Editing a minibinder against a DUF2118 domain-containing protein

The target is a DUF2118 domain-containing protein from Thermoprotei.

Target sequence, possibly one domain of the protein: MERELRKGFPYIAVSSRCVEDPDRYGKRYCVEDPGENPVVTAGCSSNCSDCYVEVPYEEAEQLIMGSGVIKCGFIIMWEGSDQCLLVREGVAAHNIEIEGYRVYGIVSEGESVTKGDRIAYIVTGKGEVRTVRSSFAGVVAYAAQKPESKPEKLLLIIIGGENVRRARILGTR

Starting binder: FDRPNGESVLVAVLVPDDQPNRYAPMVRLARKSTGRVKWLPFENARAAGFTEAEIAQLREMAEREIAKLN

Predicted structure:
């Protein structure tokens, strides 16, 4: 499986059911997930039962993050790649918000972590450099750096690896 | 430095308190069009799509940052 990160930043689509005005947003994707092999298709035909819409990456946080669960299904995509990650609504999630005077993320979307792995460094106002380690094992499903926040913040959402589905995006016309 | 894809790149070098004898060089990507920022450790640069020429430039930047710590 080719892994391509040359453009550096993923983009996200969320289930259109979670968005008040999906017509204002970007491209759509049809997600068919019968349980074993999900199919993601560019565009949503009239017979698509589960249509996802691309939203600005940072806006997705409020749509997908629940209390211990993902409240809205989403797909993570990378420019120049037909590979994506699919996460269903309702799966268990660990939401980790990391704060500091400076925050330096170590892990990115798609990376696996185990307990004790380094996930970020924090520089405190006193100049201390603290290592943040994961209390959870799983896959990083969403990462959002918030450099303009004071204190700086990084949000990580970690999902069990069995709940992160990998698929190809079909039908690019 | 600036990449052809519209991203700017910086390097910071940290000395983590739990590894006081080791440098931890970090790379920052910023996409100018969106203002998005992302950090990654130096060892992940090739996997993140940096070319060998870019990696050499990152190394030089990290060496300069390390010299400032001494």
């Amino acid at each position: 499986m080719e892994r391509e990160l040359r453009k550096g930043f993923p983009y996200i689509a969320v289930s259109s059911r979670c968005v008040e005005d999906p017509d204002r947003y970007g491209k759509r994707y049809c997600v068919e997930d019968p349980g074993e092999n999900p199919v993601v298709t560019a565009g949503c035909s009239s017979n698509c039962s589960d249509c996802y819409v691309e939203v600005p990456y940072e806006e997705a946080e409020q749509l997908i993050m629940g209390s211990g669960v993902i409240k809205c299904g989403f797909i993570i995509m990378w420019e120049g790649s037909d590979q994506c990650l699919l996460v269903r609504e309702g799966v268990a999630a660990h939401n980790i918000e990391i704060e500091g005077y400076r925050v330096y993320g170590i892990v990115s979307e798609g990376e696996s972590v185990t307990k004790g792995d380094r996930i970020a460094y924090i520089v405190t106002g006193k100049g201390e450099v603290r290592t943040v380690r994961s209390s959870f094992a799983g896959v990083v499903a969403y990462a959002a750096q918030k450099p303009e926040s004071k204190p700086e913040k990084l949000l990580l959402i970690i999902i069990g690896g069995e709940n992160v589905r990998r698929a190809r995006i079909l039908g690019t016309r | 430095f600036d990449r052809p894809n519209g991203e700017s790149v910086l390097v910071a070098v940290l000395v983590p308190d739990d590894q006081p004898n080791r440098y931890a060089p970090m790379v920052r990507l910023a996409r100018k069009s969106t203002g998005r920022v992302k950090w990654l450790p130096f060892e992940n640069a090739r996997a993140a799509g940096f070319t060998e020429a870019e990696i050499a430039q990152l190394r030089e930047m990290a060496e300069r940052e390390i010299a400032k710590l001494n």

None of these binders has been made or assayed, so every structure and binding effect is a prediction.

Candidate 1 applies V15H and A48F to the starting binder, our initial reference. Loop residue Val15 only grazes target Val129, and Ala48, in the helix, brushes target Leu5 and Arg6. In your opinion, does this pair push affinity up or down?

Prediction: Down, so the reference stands. His15 stays marginal, while Phe48 settles against target Gly8 and Ser108. Binder Lys38 trades its hydrogen bond to the Gly8 backbone for a salt bridge with target Glu109, suggesting that the new ring crowds it.

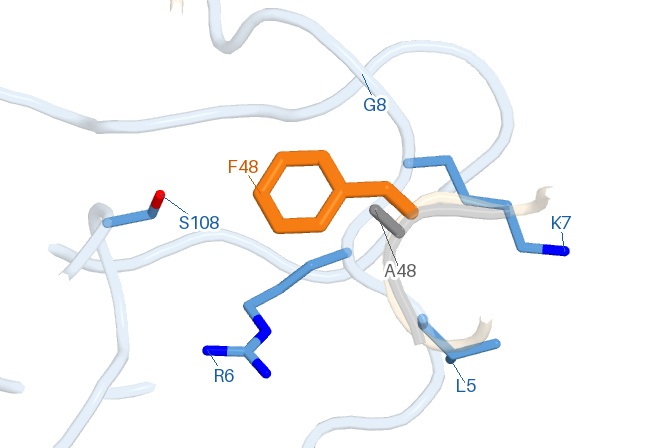
A48F near target Arg6, Gly8 and Ser108, with the old side chain gray, the new one orange and target residues blue. Dashes in these pictures mark polar contacts in a single prediction; only those that persist from model to model count as bonds in the text.

Candidate 2 edits strand 4, where Arg36 lies against target Phe9 and Tyr57 and hydrogen-bonds to the Pro10 backbone, and Val37 meets target Gln145 and Pro147. What happens to binding if we go with R36E and V37Q?

Prediction: It gets much weaker, and both edits are dropped. Of those target partners, Glu36 keeps only Phe9 and Gln37 only Pro147. Glutamate is shorter than arginine and cannot donate its hydrogen bond, which probably accounts for part of the loss.

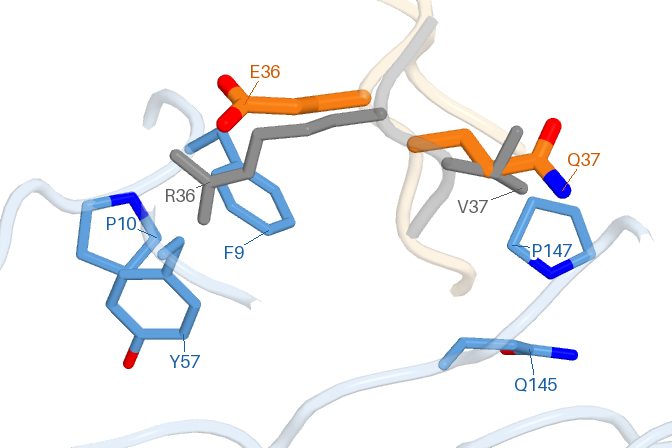
R36E and V37Q with target Phe9, Pro10, Tyr57, Gln145 and Pro147.

Candidate 3 carries L14M and K38Y. Leu14, on strand 2, sits among target Tyr104, Tyr121 and Val129; Lys38, on strand 4, touches target Phe9 and hydrogen-bonds to the Gly8 backbone. Do these edits improve recognition of the target?

Prediction: No, recognition worsens greatly, and neither is kept. Met14 retains leucine's partners. Tyr38 loses the Gly8 bond but contacts target Phe9 and Pro10 and hydrogen-bonds to Ser108 and Glu109. The contacts do not readily explain so large a fall.

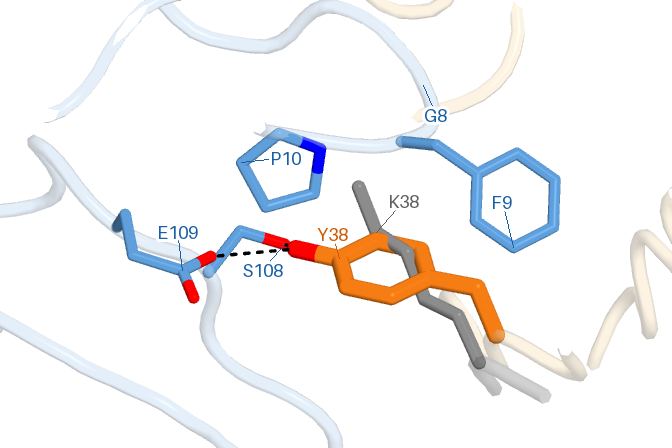
K38Y with target Gly8, Phe9, Pro10, Ser108 and Glu109.

Candidate 4 combines R31Q and W39Y. Arg31, on strand 3, rests on target Phe9, and Trp39, on strand 4, covers target Tyr104 and Gly105. Could you tell me whether the pair tends to improve or spoil binding?

Prediction: It tends to spoil it, leaving the reference unchanged. Gln31 still meets Phe9, while Tyr39 keeps Tyr104 but exchanges Gly105 for target Gln145. The smaller ring may cover this patch less well.

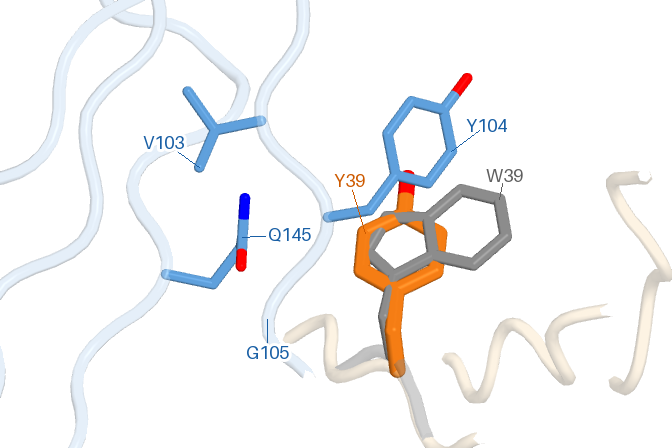
W39Y beside target Tyr104, Gly105 and Gln145.

Candidate 5 concerns Met26, on strand 3 against target Tyr104 and Tyr121, and Trp39, over target Tyr104 and Gly105. If M26H and W39T were made, would you call the result a stronger or weaker binder?

Prediction: Far weaker, so both are discarded. His26 reaches both tyrosines, and Thr39 touches Tyr104 and hydrogen-bonds to the Gly105 backbone. These more polar side chains likely bury the aromatic surface less effectively than flexible methionine and broad tryptophan.

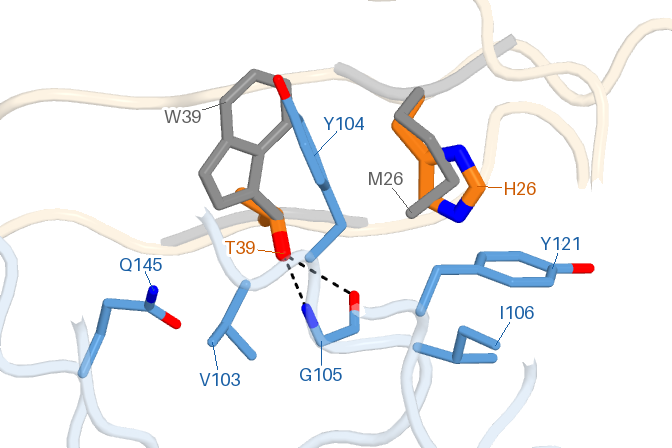
M26H and W39T with target Tyr104, Gly105 and Tyr121.

Candidate 6 pairs Q19D with R31Q. Loop residue Gln19 skims target Arg118, and Arg31 leans on target Phe9. Do you think affinity moves up or down?

Prediction: Neither direction, it seems, and the reference stays. Asp19 has no lasting contact, Gln31 keeps Phe9, and binder Arg36 gains a salt bridge with target Glu58. Glutamine appears tolerable at 31, which points to W39Y as the likelier problem in candidate 4.

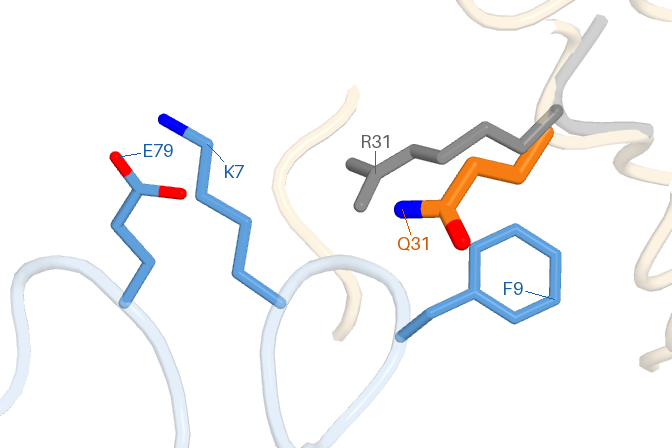
R31Q with target Lys7, Phe9 and Glu79.

Candidate 7 alters Ala24, on strand 3 against target Tyr121, and Asn44, a helix residue just within reach of target Ile106 and Glu111. What happens to binding with A24V and N44D?

Prediction: It improves, and this candidate becomes the reference. Val24 stays on Tyr121, while Asp44 forms a salt bridge with target Lys7 despite the like charge of nearby Glu111. Binder Lys38 adds hydrogen bonds to target Ser108 and the Lys7 backbone. Charge pairing and fuller coverage of the tyrosine could both help; their shares cannot be separated.

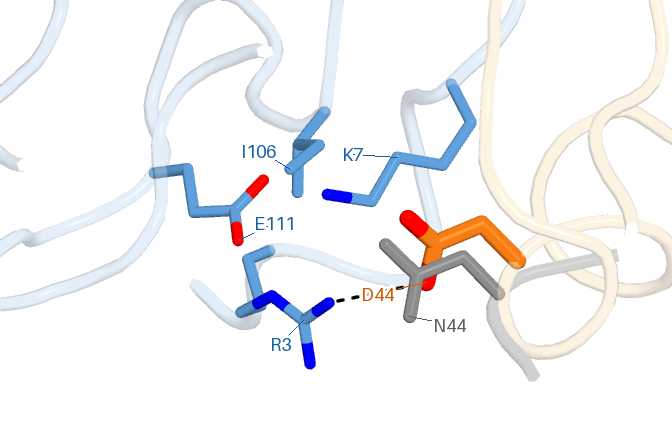
N44D with target Lys7, Ile106 and Glu111.

Candidate 8 introduces D17I and D44I. Loop residue Asp17 touches target Val129 and shares a backbone hydrogen bond with it, while Asp44 pairs with target Lys7. Do the isoleucines confer better recognition?

Prediction: No, recognition worsens, so both aspartates stay. Ile17 preserves the backbone bond and lies against target Glu128 and Arg130. Ile44 loses the salt bridge, and binder Lys38 loses its bonds to target Lys7 and Ser108. Undoing this polar network is a plausible cause.

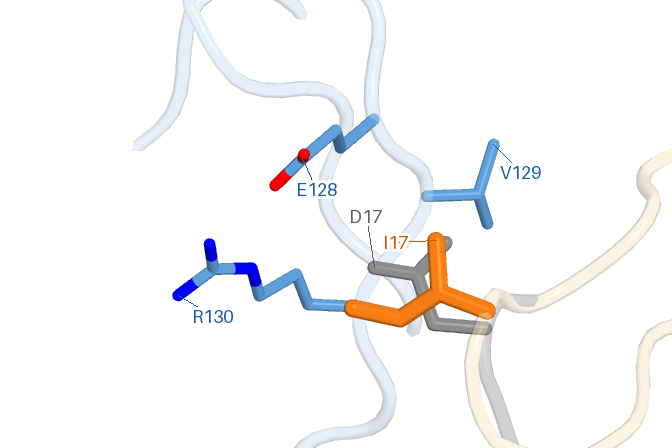
D17I along target Glu128, Val129 and Arg130.

Candidate 9 makes M26Y and R36Q. Met26 contacts target Tyr104 and Tyr121. In the present reference, Arg36 touches target Phe9 and Tyr57, bonds to the Pro10 backbone and forms a salt bridge with Glu58. Would you say these edits tend to improve or spoil binding?

Prediction: They tend to spoil it badly and are set aside. Gln36 reaches Phe9 and Glu58 but makes neither the hydrogen bond nor the salt bridge. Tyr26 keeps both tyrosines, yet binder Val24 comes off Tyr121. Lost charge and added bulk may each contribute.

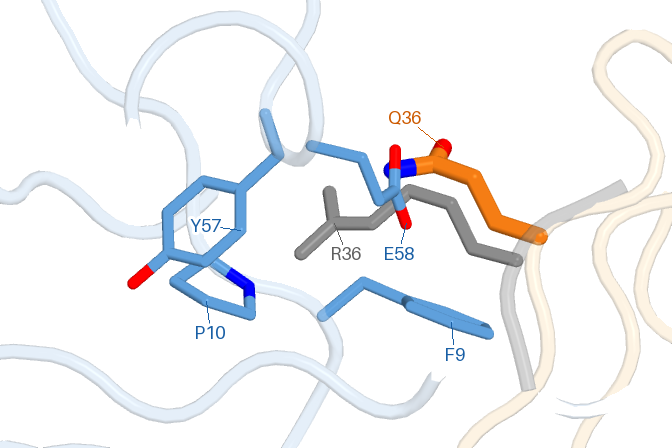
R36Q with target Phe9, Pro10, Tyr57 and Glu58.

Candidate 10 changes Leu14, which meets target Tyr104, Tyr121 and Val129, and Arg36, which engages target Phe9, Pro10, Tyr57 and Glu58. With L14I and R36W, is the binder stronger or weaker?

Prediction: Much weaker, and the reference holds. Ile14 loses Val129. Trp36 spreads over target Phe9, Glu58 and Ala144 through Lys146, without arginine's polar bonds. The extra surface apparently cannot make up for those bonds, for leucine's shape, or for both.

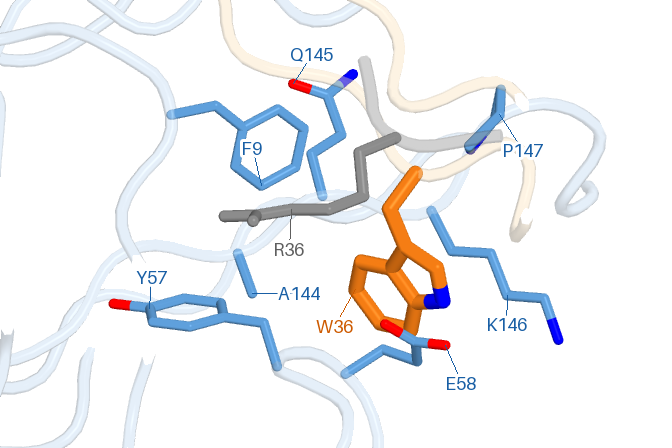
R36W with target Phe9, Glu58, Ala144, Gln145 and Lys146.

Candidate 11 tries Q19W and V24G. Gln19 lightly touches target Arg118, Tyr121 and Thr131, and Val24 presses on target Tyr121. Which way do you expect affinity to go?

Prediction: Sharply down, and neither edit survives. No reliable bound arrangement emerges, so there are no new contacts to interpret. Glycine may loosen the strand and uncover Tyr121, or tryptophan may be too large for the loop site.

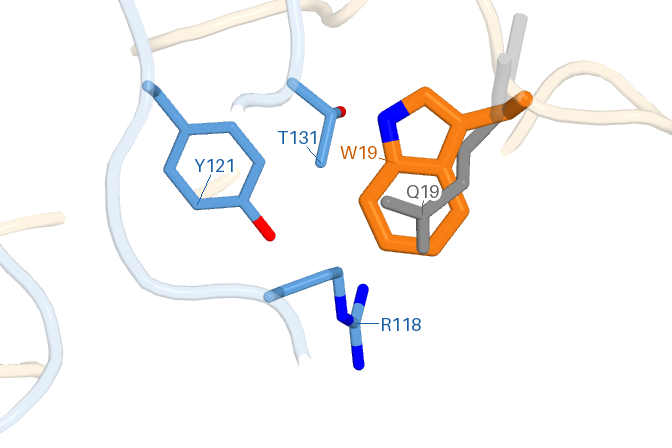
The Q19W site with target Arg118, Tyr121 and Thr131.

Candidate 12 involves loop residue Pro16, against target Tyr121 and Val129, and Met26, against target Tyr104 and Tyr121. What becomes of binding under P16K and M26Y?

Prediction: It gets far weaker, and the pair is rejected. The binder's placement on the target is uncertain. Lysine could free a rigid loop while bringing charge to a hydrophobic patch. Tyr26 also accompanies the large loss in candidate 9, though neither case isolates it.

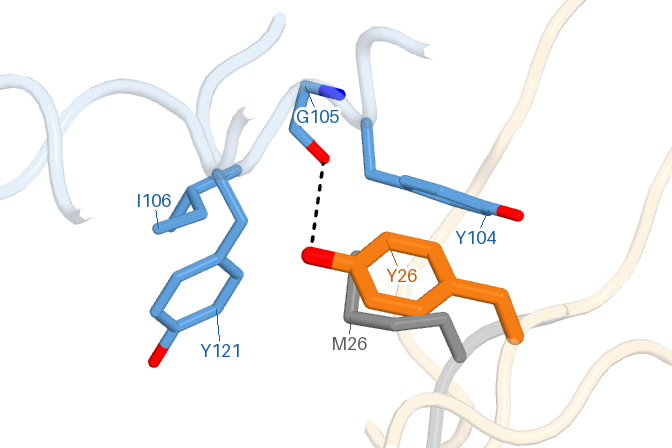
The M26Y site with target Tyr104 and Tyr121.

Candidate 13 has R31Y and A48D. Arg31 lies on target Phe9, and Ala48 now rests against target Lys7. Does this combination confer improved recognition?

Prediction: No, it worsens, and the reference is retained. Tyr31 keeps Phe9. Asp48 leaves Lys7 to hydrogen-bond with the backbone of target Gly8, and binder Lys38 loses its links to target Lys7, Ser108 and Glu109. As with Phe48, a larger residue here may disturb Lys38.

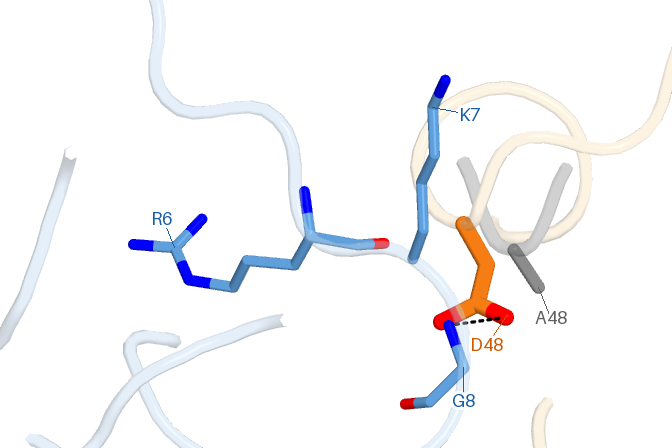
A48D beside target Arg6, Lys7 and Gly8.

Candidate 14 brings L14W and D17N. Leu14 nestles among target Tyr104, Tyr121 and Val129, and Asp17 pairs backbones with that valine. Can you say whether these edits tend to improve or spoil binding?

Prediction: They tend to spoil it severely, so neither goes forward. The modelled complex is too uncertain to read. Asparagine could in principle keep a backbone bond, making an oversized Trp14 the likelier, though unproven, cause.

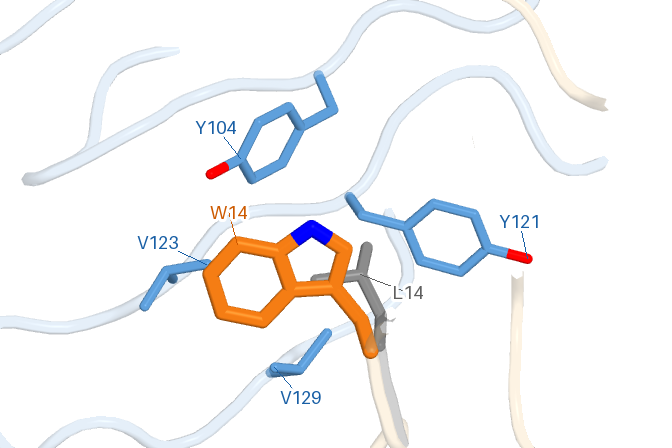
The L14W site with target Tyr104, Tyr121, Val123 and Val129.

Candidate 15 edits the loop where Pro16 touches target Tyr121 and Val129, and Asp18 hydrogen-bonds to target Thr131 and forms a salt bridge with Arg133. Would P16I and D18S give a stronger or weaker binder?

Prediction: Weaker by a wide margin, and both are abandoned. Ile16 keeps only Tyr121, Ser18 finds no stable partner, and binder Asp17 loses its backbone bond to Val129. The loop's grip probably depends on proline's rigidity, aspartate's charge, or both.

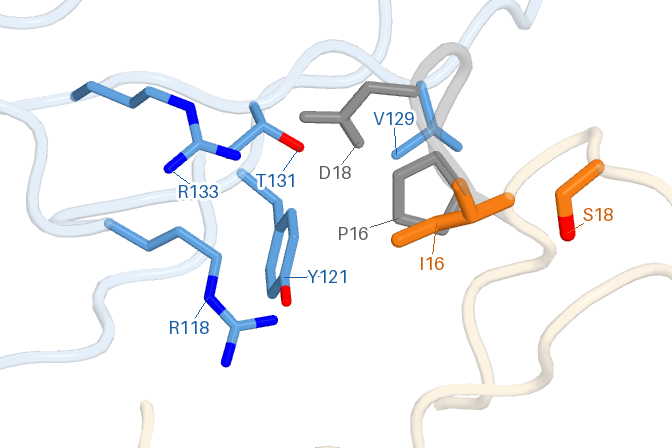
P16I and D18S with target Tyr121, Val129, Thr131 and Arg133.

Candidate 16 joins F1M with V37E. Phe1, on strand 1, makes no persistent target contact, and Val37 touches target Gln145 and Pro147. In your view, does affinity go up or down?

Prediction: Up, making this the new reference. Met1 remains unengaged, Glu37 keeps only Pro147, and binder Lys38 loses its salt bridge to target Glu109. These contacts do not explain the gain, and neither edit can be credited alone.

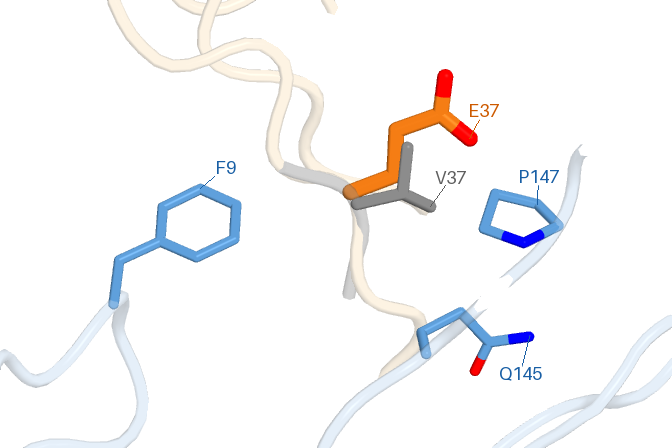
V37E with target Phe9, Gln145 and Pro147.

The best design overall is candidate 16, which carries F1M, A24V, V37E and N44D. Its interface is modelled with confidence, and it is predicted to bind far better than the starting binder.

Final sequence: MDRPNGESVLVAVLVPDDQPNRYVPMVRLARKSTGREKWLPFEDARAAGFTEAEIAQLREMAEREIAKLN

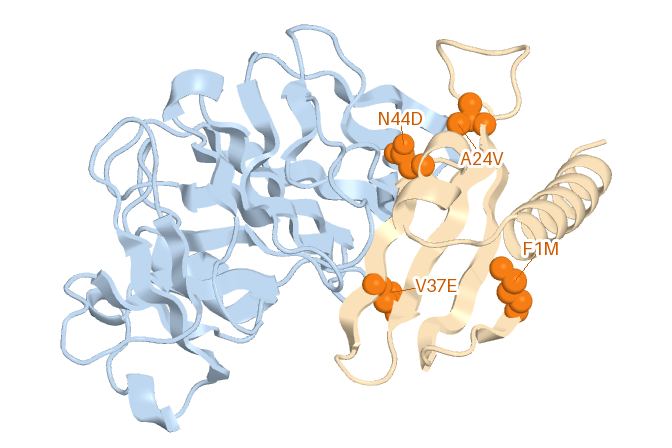
The whole final complex, with the target pale blue, the binder pale orange and side chains that differ from the start as orange spheres.

The predictions favor a binder that covers target Tyr104, Tyr121 and Val129 with closely fitting hydrophobic side chains: Leu14, Pro16, Val24, Met26 and the broad Trp39. Beside that patch, they favor a loop that pairs the Asp17 backbone with target Val129 and offers acidic Asp18 to target Thr131 and Arg133. Around target Phe9 they favor long, basic hydrogen-bond donors, with Arg36 reaching target Pro10 and Glu58, and Lys38 reaching target Lys7, Gly8 and Ser108. In the helix, acidic Asp44 and small Ala48 suit target Lys7.

Because the edits come in pairs, advice on single positions is an inference. Binder position 31 appears to accept glutamine, and 37 glutamate. The predictions argue against reshaping Leu14, replacing Pro16, Arg36 or Lys38, putting glycine at 24 or a ring at 26, shrinking Trp39, enlarging Ala48, and removing the charge at 18 or 44, even where the replacement picks up new contacts.